# Redesigning a minibinder for a Bacillales restriction endonuclease

The target was a restriction endonuclease from Bacillales.

Target sequence: MESKEVLANLTSADNLATMHWEDFEHLVRELFERMFNEDGAEVKVTQASRDGGVDAIAFDPDPIKGGKFIIQAKRYNMTVPVSAVRDLYGTMLHEGATKGILVTTSSFGKDSVTFIKDKPITLIDGQNLLYLFNKFGYSNLNITLNR

Starting minibinder sequence: MSLYEVEDLDELEDYVEELDPDDREEILEATKFAAEHIKDPEGRELLEDFVVDVEQHIRFLKENPEMSPEEVHDADLAEKRFLLAVIRHYKRSQ

Backbone model:
């Protein structure tokens, strides 16, 4: 349960883009637990696979728009390659998920936006990630990309 | 096992699973092979699109030499994982 301590230990000086990748994954999982718990969903942390893949599975009980959600977090300094978004979609197919969410510290290119056009995938870039943290009371966090 | 020796989708899955993620040309050729052998129209379309995407992946890495080794490995692994997921999903209908 080391993952539940990351959010509690955040400070306004922490740079999310230089965080250890495991801590970033735990942080995103904790944020989404907060978000889904307000909606009555249950979020389960999936152990890192030997391929380093899935960060959280959420079950939203809404009878119409709910279901099984795959959540992945990718700490990147450069634009996220579309391969990461495609990997999420493949995982959704394999797991029978209704929605996928990919979160990053950086940004997504046009190829990623095009890829998700007709797919139930949400892309959360670094600016939107900071907004979500602020919404849940974690203001003044920093993302400074190392180029 | 070489791709020429693959006779069915179970063998294709085994072949792809044993590839290193940075065997990018081999991933590309396996994707083309899968696109020719998956009968489900939706799966075939995904794989035909993925051929183009693997070519773009290779180009993207060349155009972004500043990516860290970890980021490059993650991107390569993502391509391999997607191919495996599609093979696994659609072979069930064959």
């Amino acid at each position: 349960m080391e993952s539940k301590e990351v959010l509690a230990n955040l400070t306004s000086a922490d740079n999310l883009a230089t965080m250890h990748w495991e801590d970033f994954e735990h942080l995103v999982r904790e944020l989404f637990e907060r978000m889904f718990n307000e909606d009555g969903a249950e979020v389960k942390v999936t152990q890192a696979s030997r391929d380093g893949g899935v960060d959280a599975i959420a079950f939203d009980p809404d009878p119409i728009k709910g279901g099984k959600f795959i959540i992945q977090a990718k700490r990147y300094n450069m634009t996220v390659p579309v391969s990461a978004v495609r990997d999420l979609y493949g995982t959704m197919l394999h797991e029978g998920a209704t929605k996928g969410i990919l979160v990053t510290t950086s940004s997504f290119g046009k190829d990623s936006v095009t890829f998700i056009k007709d797919k139930p995938i949400t892309l959360i870039d670094g600016q939107n990630l900071l907004y979500l943290f602020n919404k849940f009371g974690y203001s003044n966090l920093n993302i400074t990309l190392n180029r | 096992m070489s791709l020429y020796e693959v006779e069915d989708l179970d063998e294709l899955e085994d072949y792809v699973e044993e590839l290193d993620p940075d065997d990018r040309e081999e991933i590309l050729e396996a994707t083309k092979f899968a696109a020719e052998h998956i009968k489900d129209p939706e799966g075939r379309e995904l794989l035909e699109d993925f051929v183009v995407d693997v070519e773009q992946h290779i180009r993207f890495l060349k155009e972004n030499p500043e990516m860290s080794p970890e980021e490059v490995h993650d991107a390569d692994l993502a391509e391999k994982r997607f191919l495996l997921a599609v093979i696994r999903h659609y072979k069930r209908s064959q």

Nothing was measured in a lab: every structure and every outcome here came from a computer prediction.

## 1. M67→I and D74→L

This pair of replacements was predicted to be harmful. In the starting design, binder D74, on helix 4, formed a salt bridge with target K74 and a hydrogen bond with target Y76. Leucine can make neither, and it only grazed target R75 and Y76.

In the binder's preceding loop, M67 had rested against target M78, whereas isoleucine found no lasting partner. Binder F60 and E66 also lost their contacts with the target. Either replacement could have been responsible, and the starting design remained the template for the next variant.

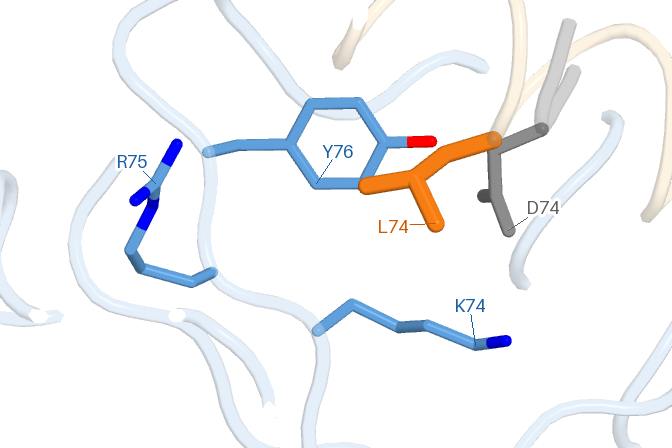
D74→L near target K74, R75 and Y76, with the old side chain in gray, the new one in orange and the target's residues in blue. These views use one predicted model apiece and draw its polar contacts as dashes; the description keeps to bonds found in a majority of the models.

## 2. F82→L

Predicted binding was much weaker with leucine at this helix 4 position. The binder's phenylalanine had lain against target R86 and G90, but the variant could not be placed reliably on the target. Glycine has no side chain and leaves a shallow surface that a flat ring can cover, so the smaller, branched leucine may have been a poor substitute.

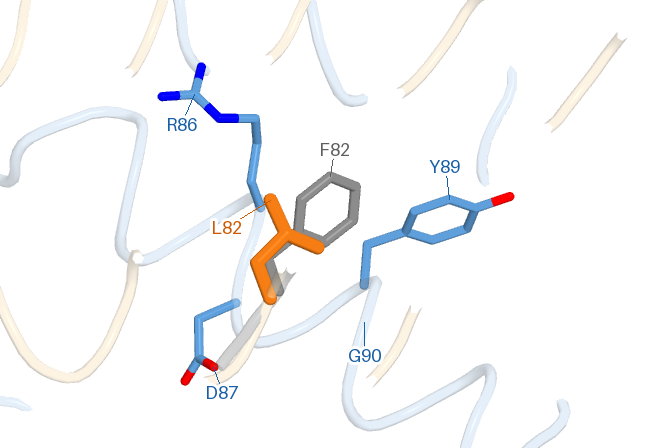
F82→L beside target R86, D87, Y89 and G90.

## 3. R81→K

The lysine variant underperformed in silico, and its position on the target was uncertain. Binder R81, on helix 4, had touched target G53, formed a salt bridge with target D87 and hydrogen-bonded to target T91. Lysine kept the positive charge, which suggests that arginine's reach, or its broad tip with several hydrogen bond donors, mattered too.

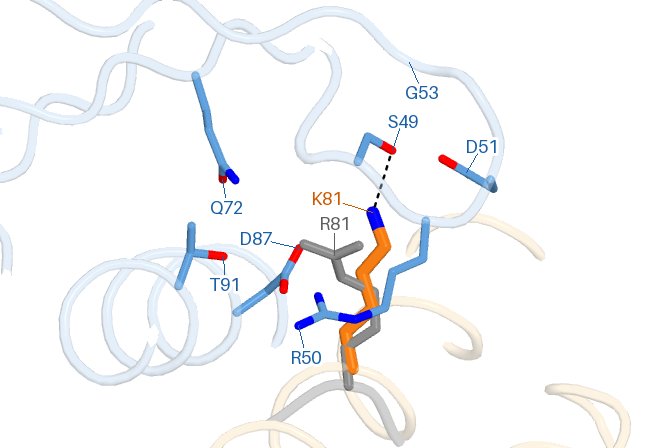
R81→K among target residues including G53, D87 and T91.

## 4. A78→K

This replacement was predicted to destabilize the complex severely. Binder A78, on helix 4, had tucked its methyl group against target S83 and D87. Lysine might seem a natural partner for that aspartate, yet no dependable binding arrangement emerged. The likeliest explanation is that the two proteins sat too close together here for such a long side chain.

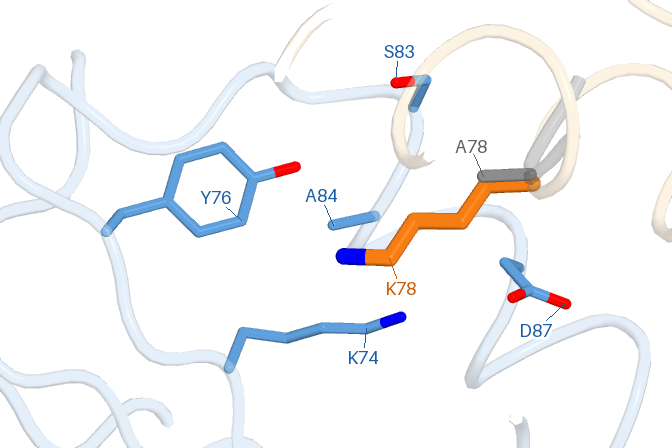
A78→K, with the variant overlaid on the earlier design's pose, near target K74, S83, A84 and D87.

## 5. F82→W

Tryptophan was predicted to be very harmful. Where binder F82 had met target R86 and G90, there was again no trustworthy arrangement to inspect. Being aromatic was evidently not enough. Together with the leucine result, this suggested a site suited to a single flat ring, with little tolerance for a fused pair.

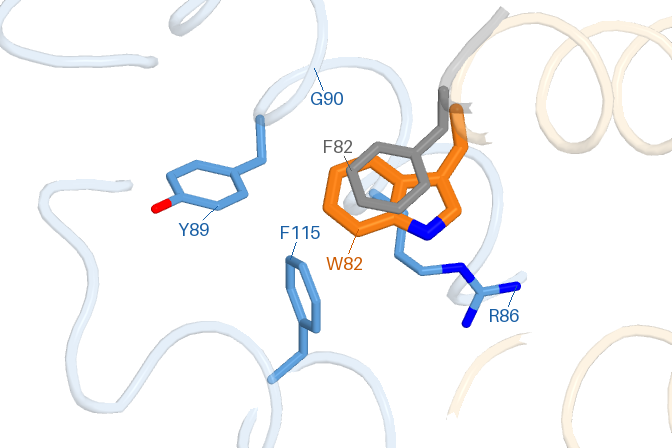
F82→W alongside target R86, Y89, G90 and F115.

## 6. E79→M

This variant outperformed the starting design in silico and became the template. On binder helix 4, both glutamate and methionine leaned against target S83. Elsewhere, binder F60 and E66 lost touch with target P81 and M78, respectively, so the contacts alone did not explain the gain. One possibility is that a neutral side chain was easier to shield from water than a carboxylate with no salt bridge to the target.

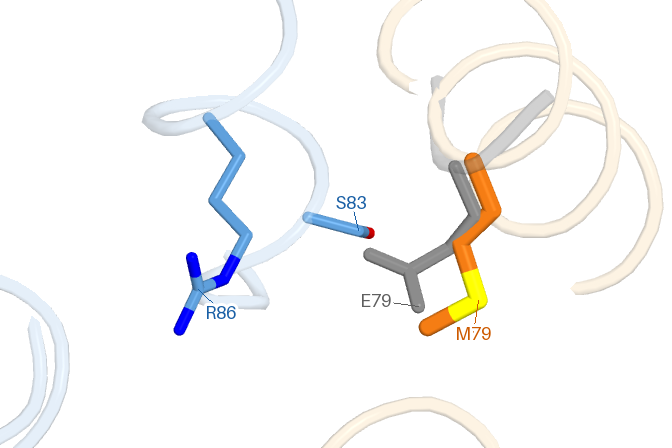
E79→M next to target S83 and R86.

## 7. D74→T

Threonine gave weaker predicted binding than the new template. Binder D74 now only brushed target Y76, and threonine did the same, so the contacts offered no clear reason. The replacement did remove a negative charge, which may still have attracted target K74 even without a steady salt bridge.

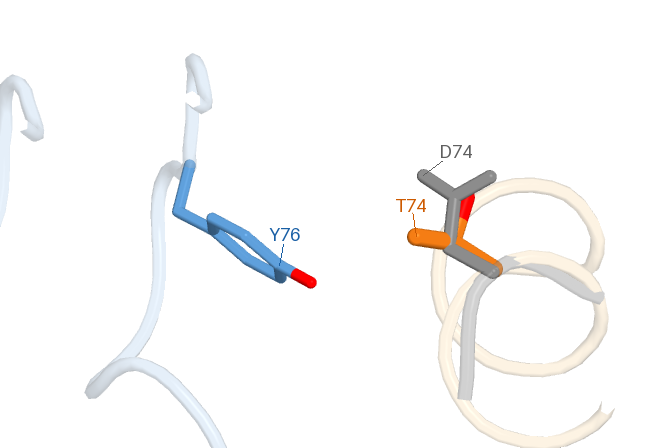
D74→T beside target Y76.

## 8. A75→L

Leucine at this helix 4 position was predicted to destabilize the complex. Binder A75 had only skimmed target S83, while leucine pressed against target Y76 and P81. Binder F60 and M67 gained contact with target M78, and binder D74 recovered its salt bridge, but binder A78 came away from target S83. The extra bulk may have changed how the helix was seated, at a cost the new contacts did not repay.

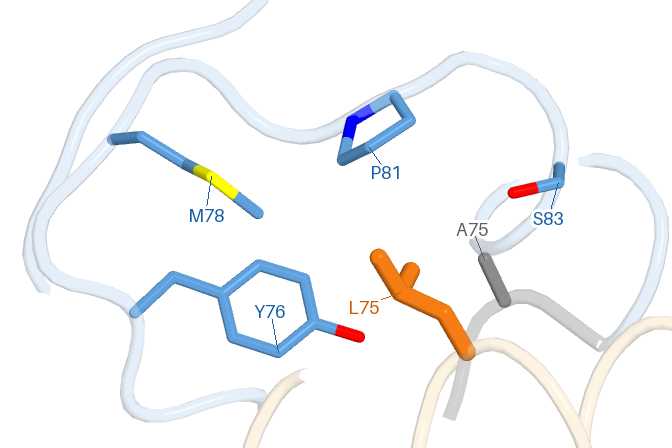
A75→L with target Y76, M78, P81 and S83.

## 9. A78→S

Predicted binding was much stronger, and A78→S joined E79→M in the template. Serine kept alanine's close fit against target S83 and D87 and added a hydrogen bond to that aspartate. One helical turn away, binder D74 regained its salt bridge with target K74 and its hydrogen bond with target Y76.

A hydroxyl group takes up little room. It probably gave the target's carboxylate a partner in a space too tight for lysine, and may have steadied the neighboring stretch of helix as well.

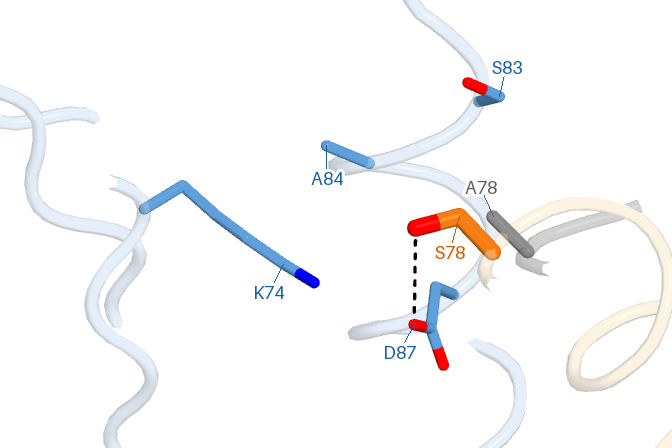
A78→S near target K74, S83, A84 and D87.

## 10. F50→R and R81→E

Together, these replacements were predicted to be very harmful, and the binder had no reliable placement. Binder F50, on helix 3, had rested against target R86, while binder R81 had paired with target D87. The variant would have set an arginine against an arginine and a glutamate against an aspartate. Repulsion was plausible at both sites, though their separate effects could not be told apart.

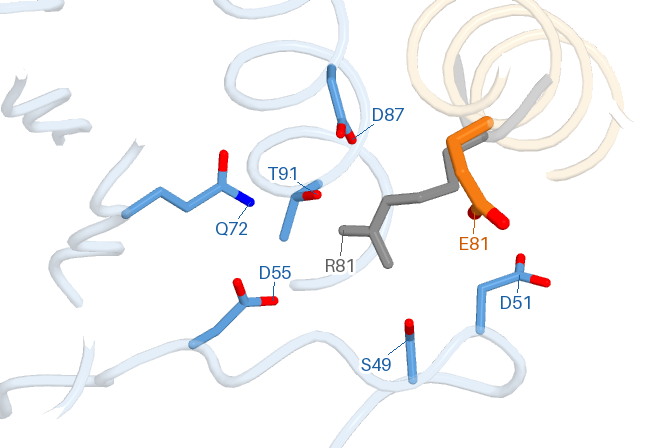
R81→E, with the variant overlaid on the earlier design's pose, among target residues including D51, D55, D87 and T91.

## 11. D74→E

Glutamate underperformed aspartate in silico. It preserved the salt bridge with target K74, but lost the snug fit against target K74 and Y76, along with the hydrogen bond to the tyrosine. Binder R81 also ended up near the like charge of target K74. Charge alone was apparently insufficient here: aspartate's shorter length seemed to let it engage both target residues at once.

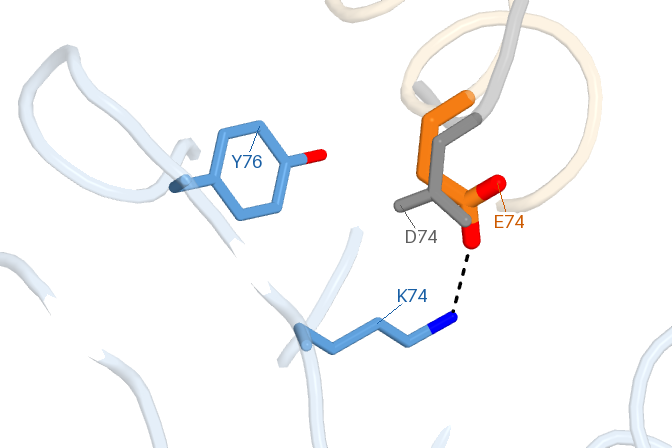
D74→E next to target K74 and Y76.

## 12. Q56→K and F82→Y

This pair was predicted to stabilize the complex, and both replacements entered the template. On binder helix 3, Q56 had made no consistent contact with the target, whereas lysine formed a salt bridge with target D111. That acid now also lay close to binder D53, a possible source of repulsion.

Binder Y82 stayed against target R86 and added a hydrogen bond to it, although the contact with target G90 lapsed. Unlike leucine and tryptophan, tyrosine preserves the single flat ring, which may be why it was accommodated. Neither replacement was tried alone, so the gain could be credited only to the pair.

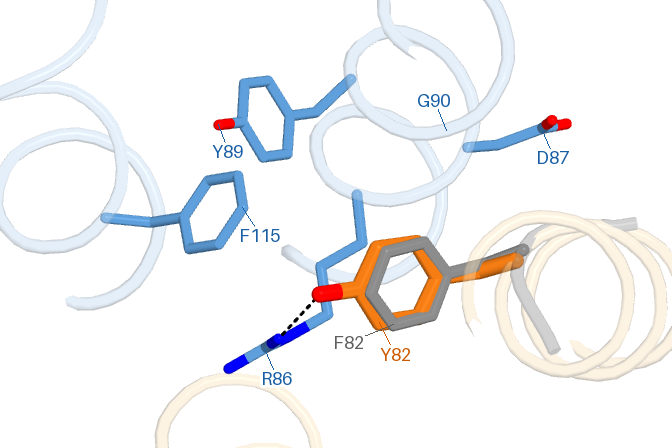
F82→Y with target R86, D87, Y89, G90 and F115.

## 13. A75→L

On the updated template, this replacement was again predicted to be harmful. Binder A75 had been in only glancing contact with target Y76, P81 and S83. Leucine settled against target Y76, M78 and P81, and binder Y82 gained contact with target D87 and G90.

However, binder E71 lost its hold on target M78, including a hydrogen bond to its backbone. Binder D74 fitted less closely against target K74, and binder R81 approached that same positive charge. On both templates, leucine seemed to gain contacts at its neighbors' expense.

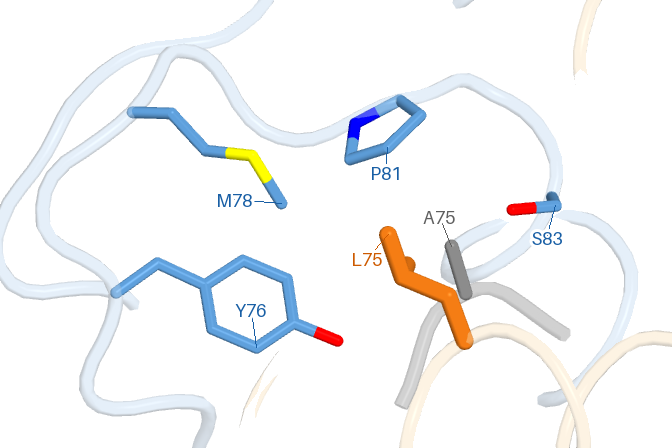
A75→L beside target Y76, M78, P81 and S83.

## 14. E70→M and R81→L

Predicted binding was weaker with these two helix 4 replacements. Binder E70 had formed a salt bridge with target R75, as had binder R81 with target D87. Methionine merely brushed target W21, and leucine made only faint contact with target R50 and D87. Giving up charge pairs for so little nonpolar contact probably explained the decline, though each replacement's share was unknown.

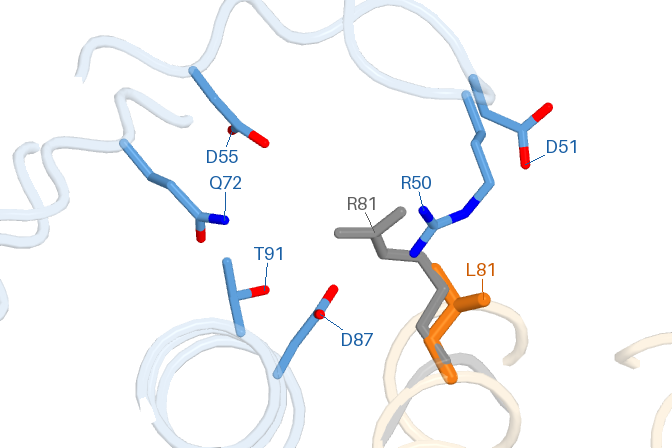
R81→L among target residues including R50, D51, D87 and T91.

## 15. F50→W

The larger ring underperformed in silico. Tryptophan maintained binder F50's contact with target R86 and reached target S83 too, while binder Y82 picked up target G90. These changes did not account for the result, but they showed that touching more of the target need not improve a prediction.

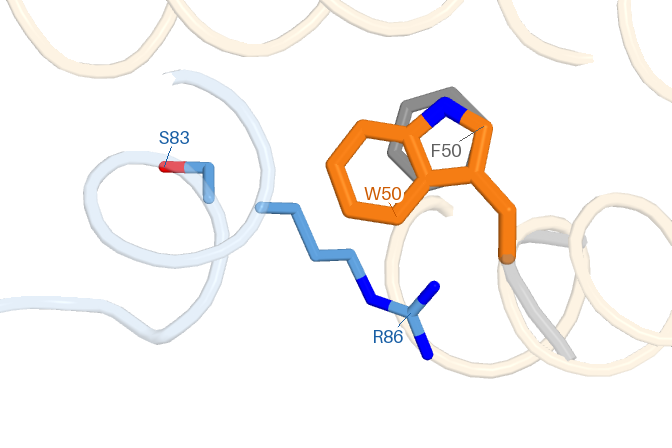
F50→W near target S83 and R86.

## 16. I38→V and S78→D

This combination was predicted to destabilize the complex. Binder position 38, in a loop, had no lasting contact with the target before or after. At binder position 78, aspartate gained a salt bridge with target K74 and fitted against target S83, A84 and D87, but it put a negative charge beside target D87, where serine had offered a hydrogen bond.

Binder D53 also drew away from target V82 and D111, and binder E71 lost its hydrogen bond to the backbone of target M78. Repulsion from target D87 was a plausible cause, although an effect of I38→V on the binder's fold could not be excluded.

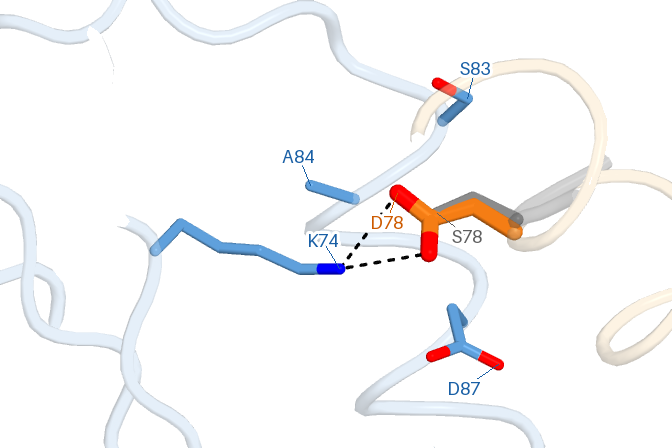
S78→D alongside target K74, S83, A84 and D87.

## 17. L77→F

This replacement was predicted to be harmless but brought no clear benefit, so the template was kept. Binder L77, on helix 4, had no regular partner on the target, and phenylalanine only just reached D51 in a target loop. The position probably lay too near the edge of the interface for the swap to matter.

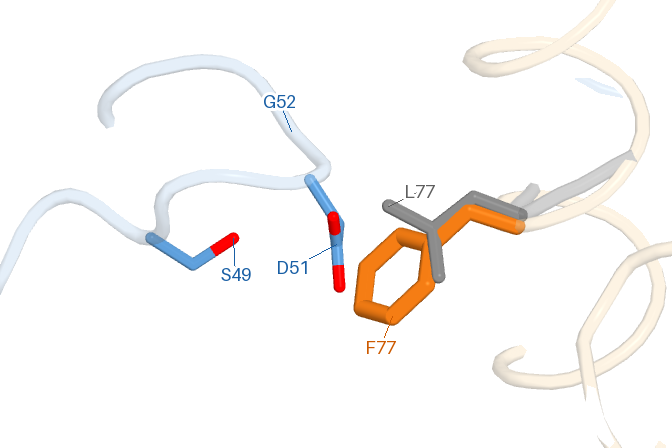
L77→F near target S49, D51 and G52.

## The final design

The best design carried Q56→K, A78→S, E79→M and F82→Y. It far outperformed the starting design in silico, and its interface was predicted with confidence.

Final sequence: MSLYEVEDLDELEDYVEELDPDDREEILEATKFAAEHIKDPEGRELLEDFVVDVEKHIRFLKENPEMSPEEVHDADLSMKRYLLAVIRHYKRSQ

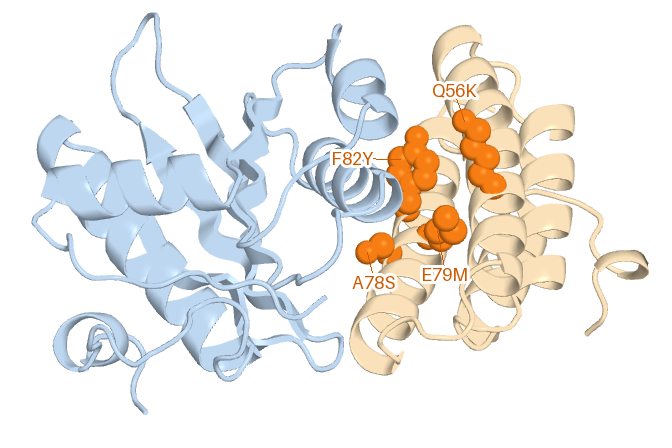
The whole final complex, with the target in pale blue, the binder in pale orange and the side chains that differ from the start as orange spheres.

## What this target wants from a binder

The predictions favored a largely polar interface carried by binder helix 4, with side chains matched to the target in length as well as charge. Target D87 was best served by a small hydrogen bond donor at binder position 78 and an arginine at 81, and the serine at 78 gave the only large gain from a single replacement. At binder position 74, aspartate suited target K74 and Y76 better than glutamate or threonine did. Methionine was preferred to glutamate at binder position 79, against target S83.

Around target R86, the predictions favored single aromatic rings: phenylalanine at binder position 50, and phenylalanine or tyrosine at 82. The tyrosine was favored in combination with binder K56, which paired with target D111. The final model also had salt bridges from binder D53 to target R86 and from binder E70 to target R75, plus hydrogen bonds from binder E71 to the backbone of target N77 and M78, though none of these binder positions was varied alone.

The predictions argued against extra bulk, such as leucine at binder position 75, lysine at 78 or tryptophan at 50 or 82, and against losing the ring at 82. Variants that placed an acid beside target D87 or gave up established salt bridges also fared worse. Overall, a precise fit to the target's polar groups was favored over simply covering more of its surface.